User: What is the target?

Reply: It is a DUF1453 domain-containing protein from Enterobacterales.

User: And the site? I have the target and a 90-residue minibinder.

Target: MDMAHFLRETPVWVWIMLAFLLRRGFAALYDREMAIGRLFLLPVLFLVWGTYGVITETELAGVSLTMMAAGLFAGTALGYRLWRSLPPLRNTDNPGMIIRAGTPLTLGLIVIAFSMKFTLTSALYLQPGLRSTTSFCMLFGGVTGLVDGIFWGGTLRLYLPWYSKR

Starting binder: SFYLFIAILIALHIYLIIDYKNTKKHLKDLKAMYKRKKKEAEETGSEEAIEEAEYTKARIHYVKINIQETIIDMIIVALLIIVHIAKALQ

Predicted starting complex, target first:
């Protein structure tokens, strides 16, 4: 199996998801007025997708999920620090709506997150025996958790100060 | 486990539909507010009234960006639901 063959066998929906994520990253460059609950959409989506991937792509799911929890914690701390310079959420006359400042950081992290998950999936495709290896299951879970945690940390960086000052 | 993930994705999709409808209603209200503030700025000419009209105009743009994101999010969640239903049927 080679990389060209793997790329051709990658389901079309993966490429559609890449285009979607890039579009969302470009939209994140601009200020947006949104419902407060929308802040959590991307972290929840990655959490669901990541958890499903860990359960289905590794044979040592217990090890992978444990590392995912550790990665999630570490990623949350890192994400919280990465977004520390972003202006706080602004209130509007509609109490359910807030204005979120634009940032290029979201686009950059989406590209990095997709690349990391794609690389891990590619490695598993080329060497399927890795799914039963303790080291790979730890890496797969840890990276998945870290990626999702970064988005959770960024969301919490915006949400927690806003909630405490309402 | 397949059914749990599918249920979570369906609940998320329903949330997005509700959020889309609420945001569209908010946009309609915001456009009406802009018309009022624009008229006030034209009648008074005060610097404050002009700034408030321009701020409301900017907020309309911010909401339109959010609507675009919501539509894209609904499409992706629908694709994920389809993929997981297909896997569950195997």
């Amino acid at each position: 199996m080679d990389m060209a063959h793997f790329l051709r066998e990658t389901p079309v929906w993966v490429w559609i998801m890449l285009a979607f994520l890039l579009r969302r990253g470009f939209a994140a460059l601009y200020d947006r007025e949104m419902a407060i609950g929308r802040l959590f959409l991307l972290p929840v989506l990655f959490l669901v997708w990541g958890t499903y991937g860990v359960i289905t792509e590794t044979e040592l799911a217990g090890v992978s999920l444990t590392m995912m929890a550790a990665g999630l914690f570490a990623g949350t701390a890192l994400g919280y620090r990465l977004w520390r310079s972003l202006p706080p959420l602004r209130n509007t006359d509609n109490p359910g709506m807030i204005i979120r400042a634009g940032t290029p950081l979201t686009l950059g992290l989406i590209v990095i997150a997709f690349s990391m998950k794609f690389t891990l999936t590619s490695a598993l495709y080329l060497q399927p025996g890795l799914r039963s290896t303790t080291s790979f299951c730890m890496l797969f879970g840890g990276v998945t958790g870290l990626v999702d945690g970064i988005f959770w940390g960024g969301t919490l960086r915006l949400y927690l100060p806003w909630y405490s000052k309402r | 486990s397949f059914y749990l993930f599918i249920a979570i994705l369906i609940a998320l999709h329903i949330y997005l539909i509700i959020d889309y409808k609420n945001t569209k209603k908010h946009l309609k209200d915001l456009k009406a507010m802009y018309k009022r503030k624009k008229k006030e700025a034209e009648e008074t000419g005060s610097e404050e009234a002009i700034e408030e009209a321009e701020y409301t105009k900017a907020r309309i743009h911010y909401v339109k960006i959010n609507i675009q994101e919501t539509i894209i999010d609904m499409i992706i969640v629908a694709l994920l639901i389809i993929v997981h239903i297909a896997k569950a049927l195997q």

Reply: The binder's two helices lie along a hydrophobic stretch of the target, including Phe20, Leu41, Val48 and Tyr52. Beside it are the target's Arg23, Arg24, Arg32 and Arg38, then Glu33 and a loop carrying Asp93. All structures and outcomes here are computed predictions, with nothing measured in a lab.

User: The binder's Thr44, in helix 1, has no steady contact with the target. What's your call on T44N: keep, cut, or indifferent?

Reply: Indifferent; predicted binding is flat. Asn44 also stays off the interface, which probably explains it. The starting binder remains the working design.

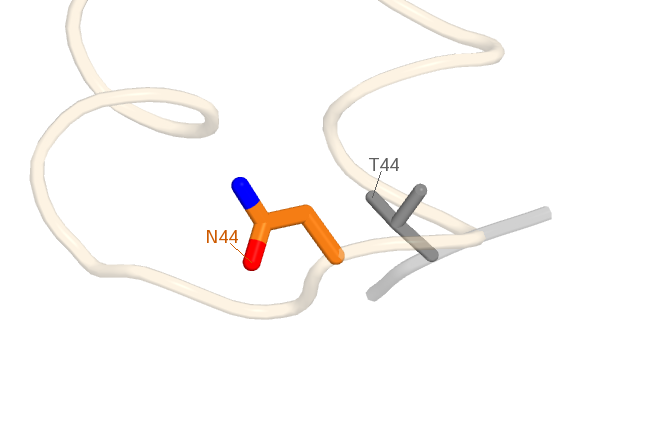
T44N, with no target residue near enough to draw; close-ups show old side chains in gray, new ones in orange and target residues in blue. In every panel, a dashed line is a polar contact in that particular model; the description keeps to bonds found in a majority of the models.

User: Glu69, in helix 2, forms salt bridges with the target's Arg24 and Arg32 and rests against Ala27. Does E69D weaken or strengthen binding?

Reply: Neither; it's predicted to hold steady. Asp69 pairs with the target's Arg23 and Arg32, so a shorter acid apparently still finds partners in this cluster.

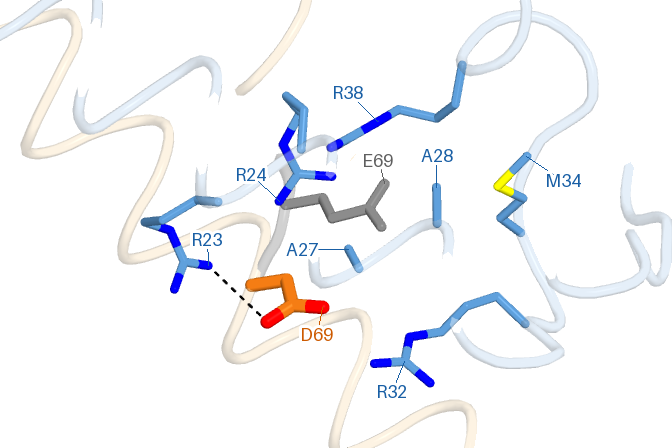
E69D among the target's Arg23, Arg24, Ala27 and Arg32.

User: Asn66 hydrogen-bonds to the target's Glu33 backbone and Arg38, and touches Met34. Does N66K compromise recognition?

Reply: Yes, severely, in the prediction. The variant has no reliable placement on the target. Lysine probably cannot replace the amide's hydrogen bonds, and it brings positive charge close to the target's Arg38.

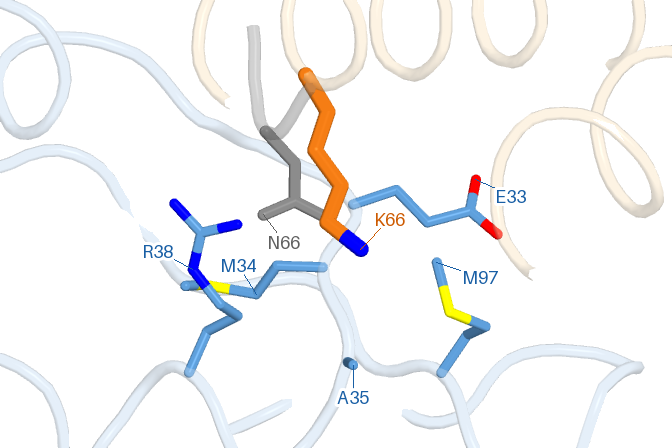
N66K beside the target's Glu33, Met34 and Arg38.

User: His26, in helix 1, hydrogen-bonds to the target's Glu33 and Asn94 and leans on Met97. Keep H26Y, cut it, or call it even?

Reply: Cut; predicted binding worsens. Tyr26 touches all three but loses the hydrogen bond to Asn94. The smaller histidine, with two ring nitrogens, may bridge these polar partners better.

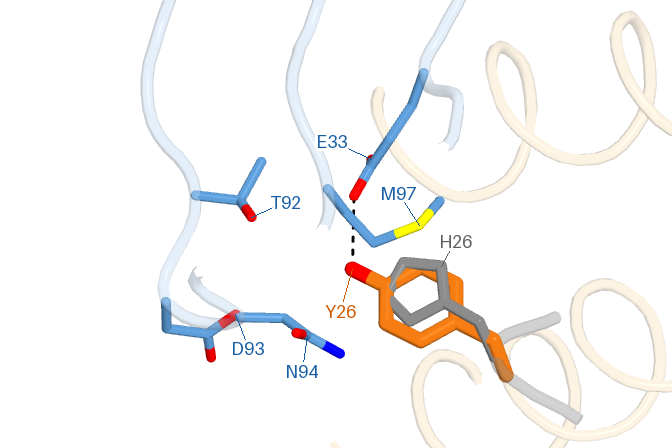
H26Y near the target's Glu33, Asn94 and Met97.

User: Leu12 sits against the target's Leu41. Is binding weaker or stronger with L12V?

Reply: Neither, as modelled. Val12 only grazes the target's Leu41 and Leu45, suggesting that close packing here is dispensable.

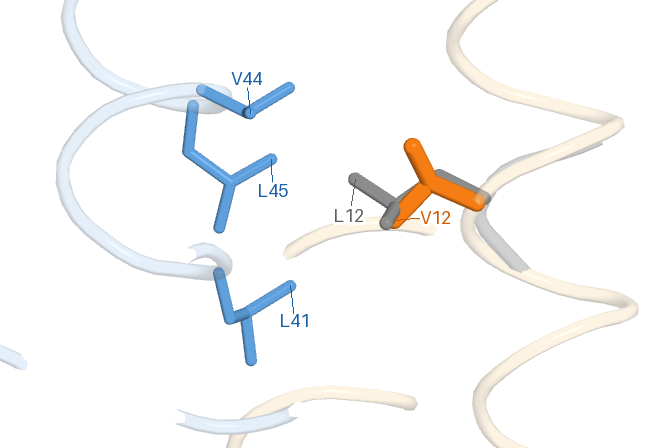
L12V facing the target's Leu41, Val44 and Leu45.

User: Arg59, in helix 2, forms salt bridges with the target's Glu33 and Asp93 and touches Thr92. Does R59V hurt recognition?

Reply: Yes, predicted recognition suffers badly, and no convincing complex emerges. Valine has neither the reach nor the charge to link those acids, which is the likely cause.

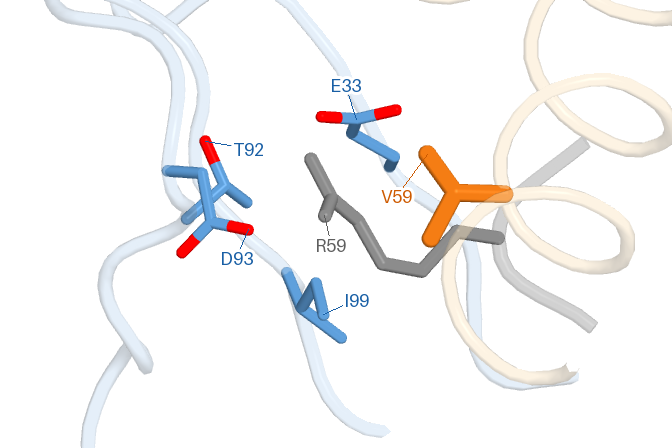
R59V near the target's Glu33, Thr92 and Asp93.

User: Asp73 pairs with the target's Arg24 and Arg38 and contacts Phe20 and Leu41. Give me a call on D73S.

Reply: Indifferent; computed binding hardly moves. Ser73 retains only the contact with Phe20, so these salt bridges seem expendable, perhaps because the binder's Asp19 and Glu69 also serve those arginines.

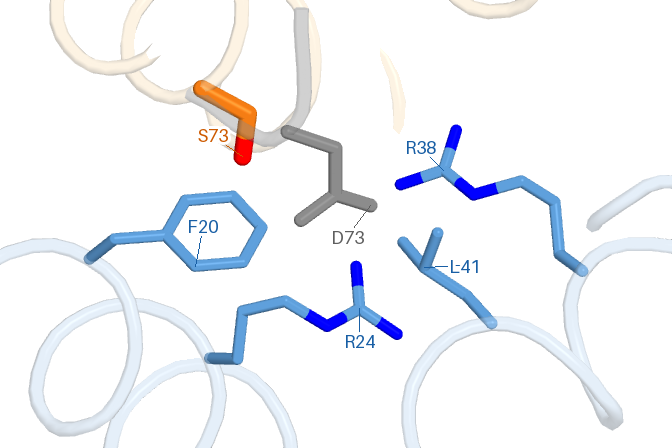
D73S among the target's Phe20, Arg24, Arg38 and Leu41.

User: Back to Glu69 and its salt bridges with the target's Arg24 and Arg32. Does E69P weaken or strengthen binding?

Reply: It weakens predicted binding. Pro69 merely brushes the target's Arg23, Arg24 and Arg38. Unlike aspartate, proline removes the charge and tends to distort a helix, and either could be responsible.

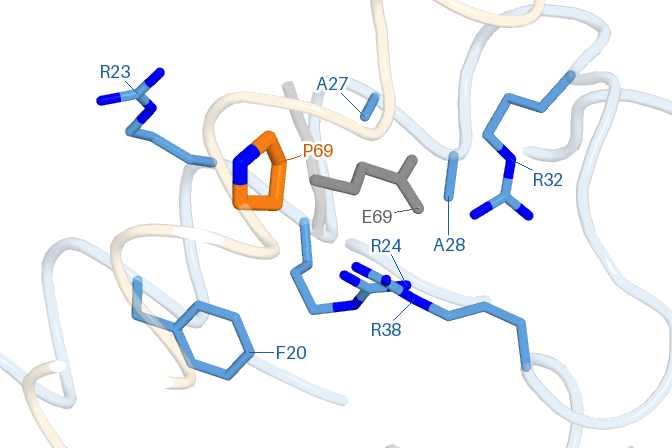
E69P near the target's Arg23, Arg24, Arg32 and Arg38.

User: Lys87, near the end of helix 2, just skims the target's Tyr52. Does K87H compromise recognition?

Reply: No, modelled recognition is unaffected. His87 has similarly faint contact with the target's Trp13, so this edge position probably contributes little.

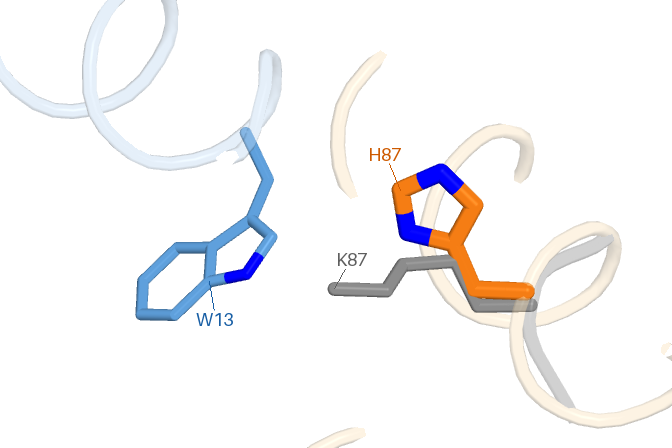
K87H by the target's Trp13, with the old binder laid onto the new pose.

User: Val63 nestles against the target's Glu33. Is V63R one to keep, cut, or shrug at?

Reply: Cut; binding is expected to worsen, and the binder's placement becomes uncertain. Arginine could in principle pair with that glutamate, but it may crowd the binder's His26 and Arg59, which already engage it.

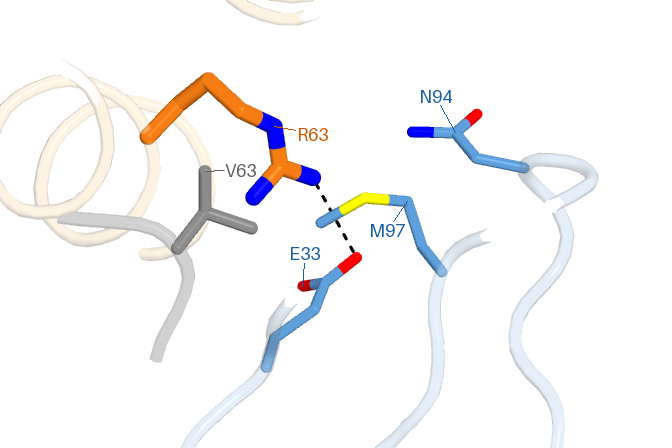
V63R beside the target's Glu33, Asn94 and Met97.

User: Ile65 lies against the target's Tyr30 and Arg32. Which way does I65Q move binding?

Reply: Neither way, by the prediction. Gln65 gives up that packing and only lightly meets the target's Asp31, so a hydrophobic side chain seems optional here.

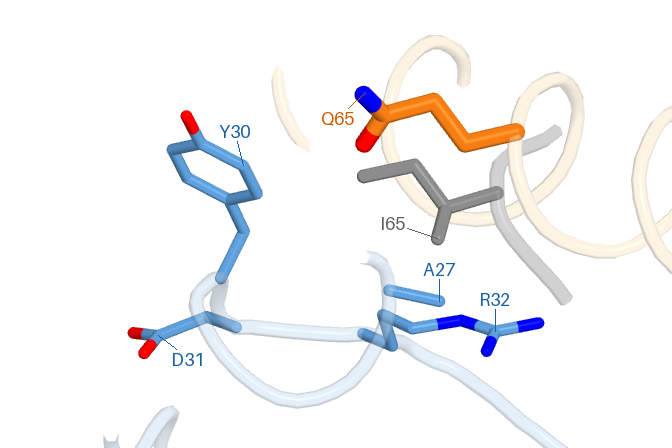
I65Q alongside the target's Tyr30, Asp31 and Arg32.

User: Asp73 again, bridging the target's Arg24 and Arg38. Does D73V impair recognition?

Reply: Yes, predicted recognition is compromised. Val73 touches only the target's Phe20, just as serine does, so lost salt bridges alone don't explain it. A branched, nonpolar group may sit poorly beside the arginines, where a small hydroxyl is tolerated.

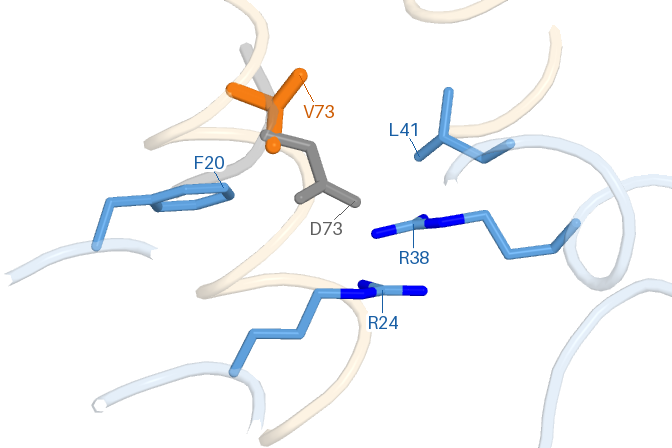
D73V with the target's Phe20, Arg24, Arg38 and Leu41.

User: Asp19, in helix 1, forms a salt bridge with the target's Arg38. Keep, cut, or indifferent on D19H?

Reply: Cut; predicted binding falls sharply, with no dependable binding arrangement. Histidine is bulkier and lacks the negative charge that probably holds this arginine in place.

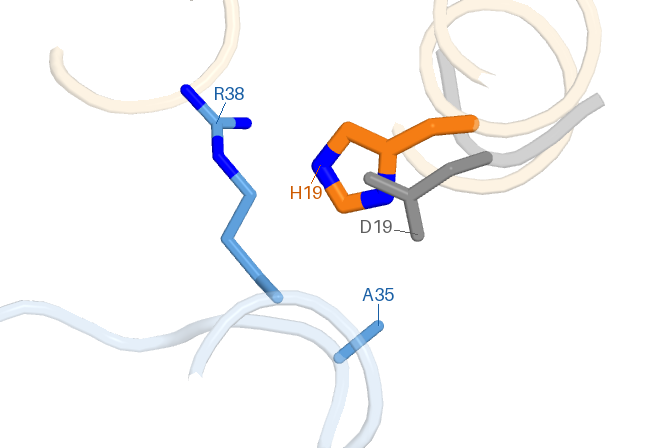
D19H next to the target's Ala35 and Arg38.

User: Returning to Arg59, which links the target's Glu33 and Asp93, does R59P weaken or strengthen binding?

Reply: It greatly weakens computed binding, leaving the pose unresolved. Proline may disturb the helix, but valine's similar result points to the lost salt bridges as the shared cause.

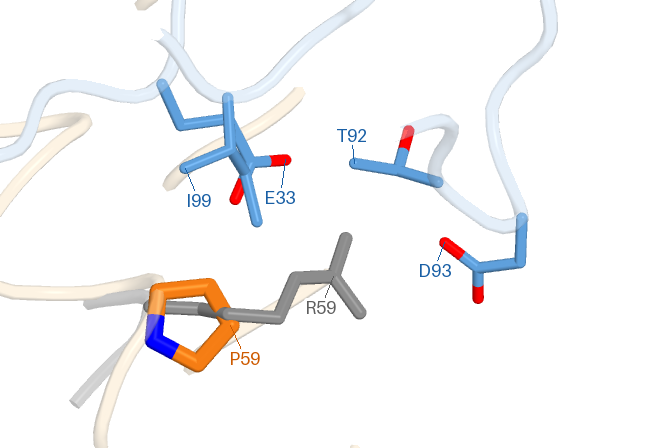
R59P near the target's Glu33 and Asp93, with the variant laid onto the earlier design's pose.

User: Gln68, in helix 2, hydrogen-bonds to the target's Arg23. Does Q68D compromise recognition?

Reply: No, predicted recognition improves greatly, and this variant becomes the working design. Asp68 has no steady target contact, so no direct interaction explains the gain. Elsewhere, the binder's Phe5, Leu16 and Ile72 gain contacts with the target's Trp49, Arg38 and Arg24 respectively, while its Glu69 packs less against Arg32. Added negative charge near the arginines may help the binder settle.

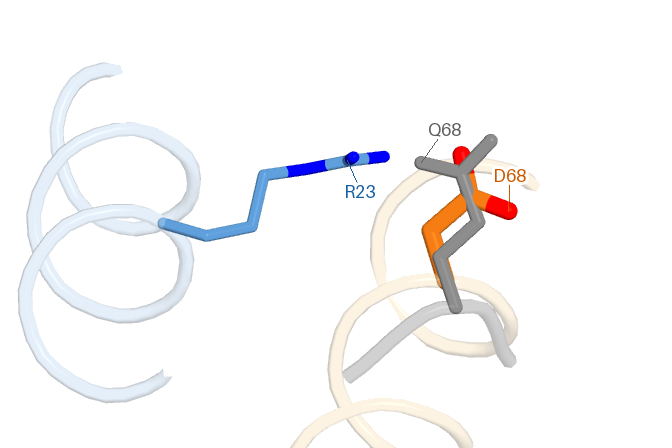
Q68D near the target's Arg23.

User: In that design, Leu80 packs against the target's Met17 and Trp49. What's the call on L80I?

Reply: Keep; predicted binding improves, and the working design now carries Q68D+L80I. Ile80 holds both contacts and adds the target's Leu45, while the binder's His84 gains contact with Trp49. Isoleucine's branching probably fits this hydrophobic patch better.

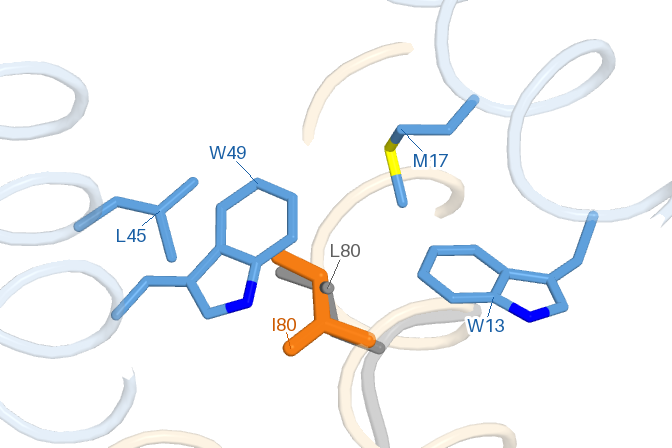
L80I among the target's Trp13, Met17, Leu45 and Trp49.

User: Val63 still rests on the target's Glu33. Does V63I weaken or strengthen binding?

Reply: Neither; modelled binding is steady, so the working design stays. Ile63 keeps that contact, although the binder's His26 loses its hydrogen bond to the target's Asn94. There seems to be room for an extra carbon, though not for arginine. That bond's loss is tolerated here, so tyrosine's bulk may also matter in H26Y.

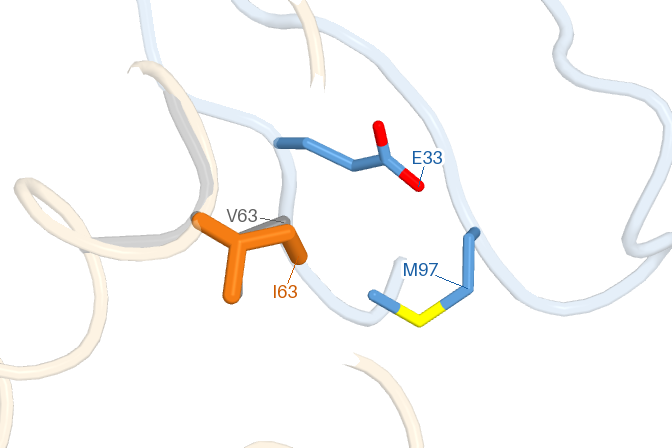
V63I beside the target's Glu33 and Met97.

User: Which design is best overall?

Reply: Q68D+L80I, which has a confidently modelled interface and is predicted to bind far better than the starting binder.

Final binder: SFYLFIAILIALHIYLIIDYKNTKKHLKDLKAMYKRKKKEAEETGSEEAIEEAEYTKARIHYVKINIDETIIDMIIVALIIIVHIAKALQ

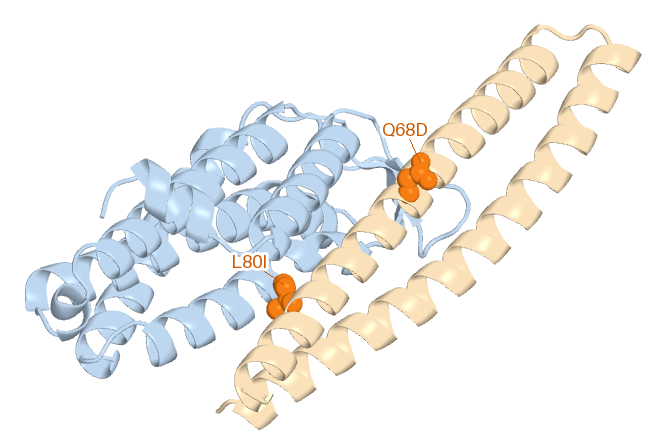
The final complex, with the target pale blue, the binder pale orange and the side chains changed by Q68D+L80I as orange spheres.

User: What does this target want from a binder?

Reply: The predictions favor precise polar partners. On the binder, they call for an acid at position 19 facing the target's Arg38, asparagine at 66 for the target's Glu33 backbone and Arg38, arginine at 59 between the target's Glu33 and Asp93, and histidine over tyrosine at 26.

Near the target's arginines, they favor aspartate at binder position 68, either acid at 69, and aspartate or serine at 73. Along the hydrophobic stretch, they prefer isoleucine to leucine at 80. The binder's Phe5, Ile72 and Ile76 also pack there, though no variant tests them. Position 63 accepts valine or isoleucine, while 12, 44, 65 and 87 each tolerate the substitution tried.

They argue against lysine at 66, histidine at 19, arginine at 63, valine at 73, proline at 69, and giving up the binder's Arg59.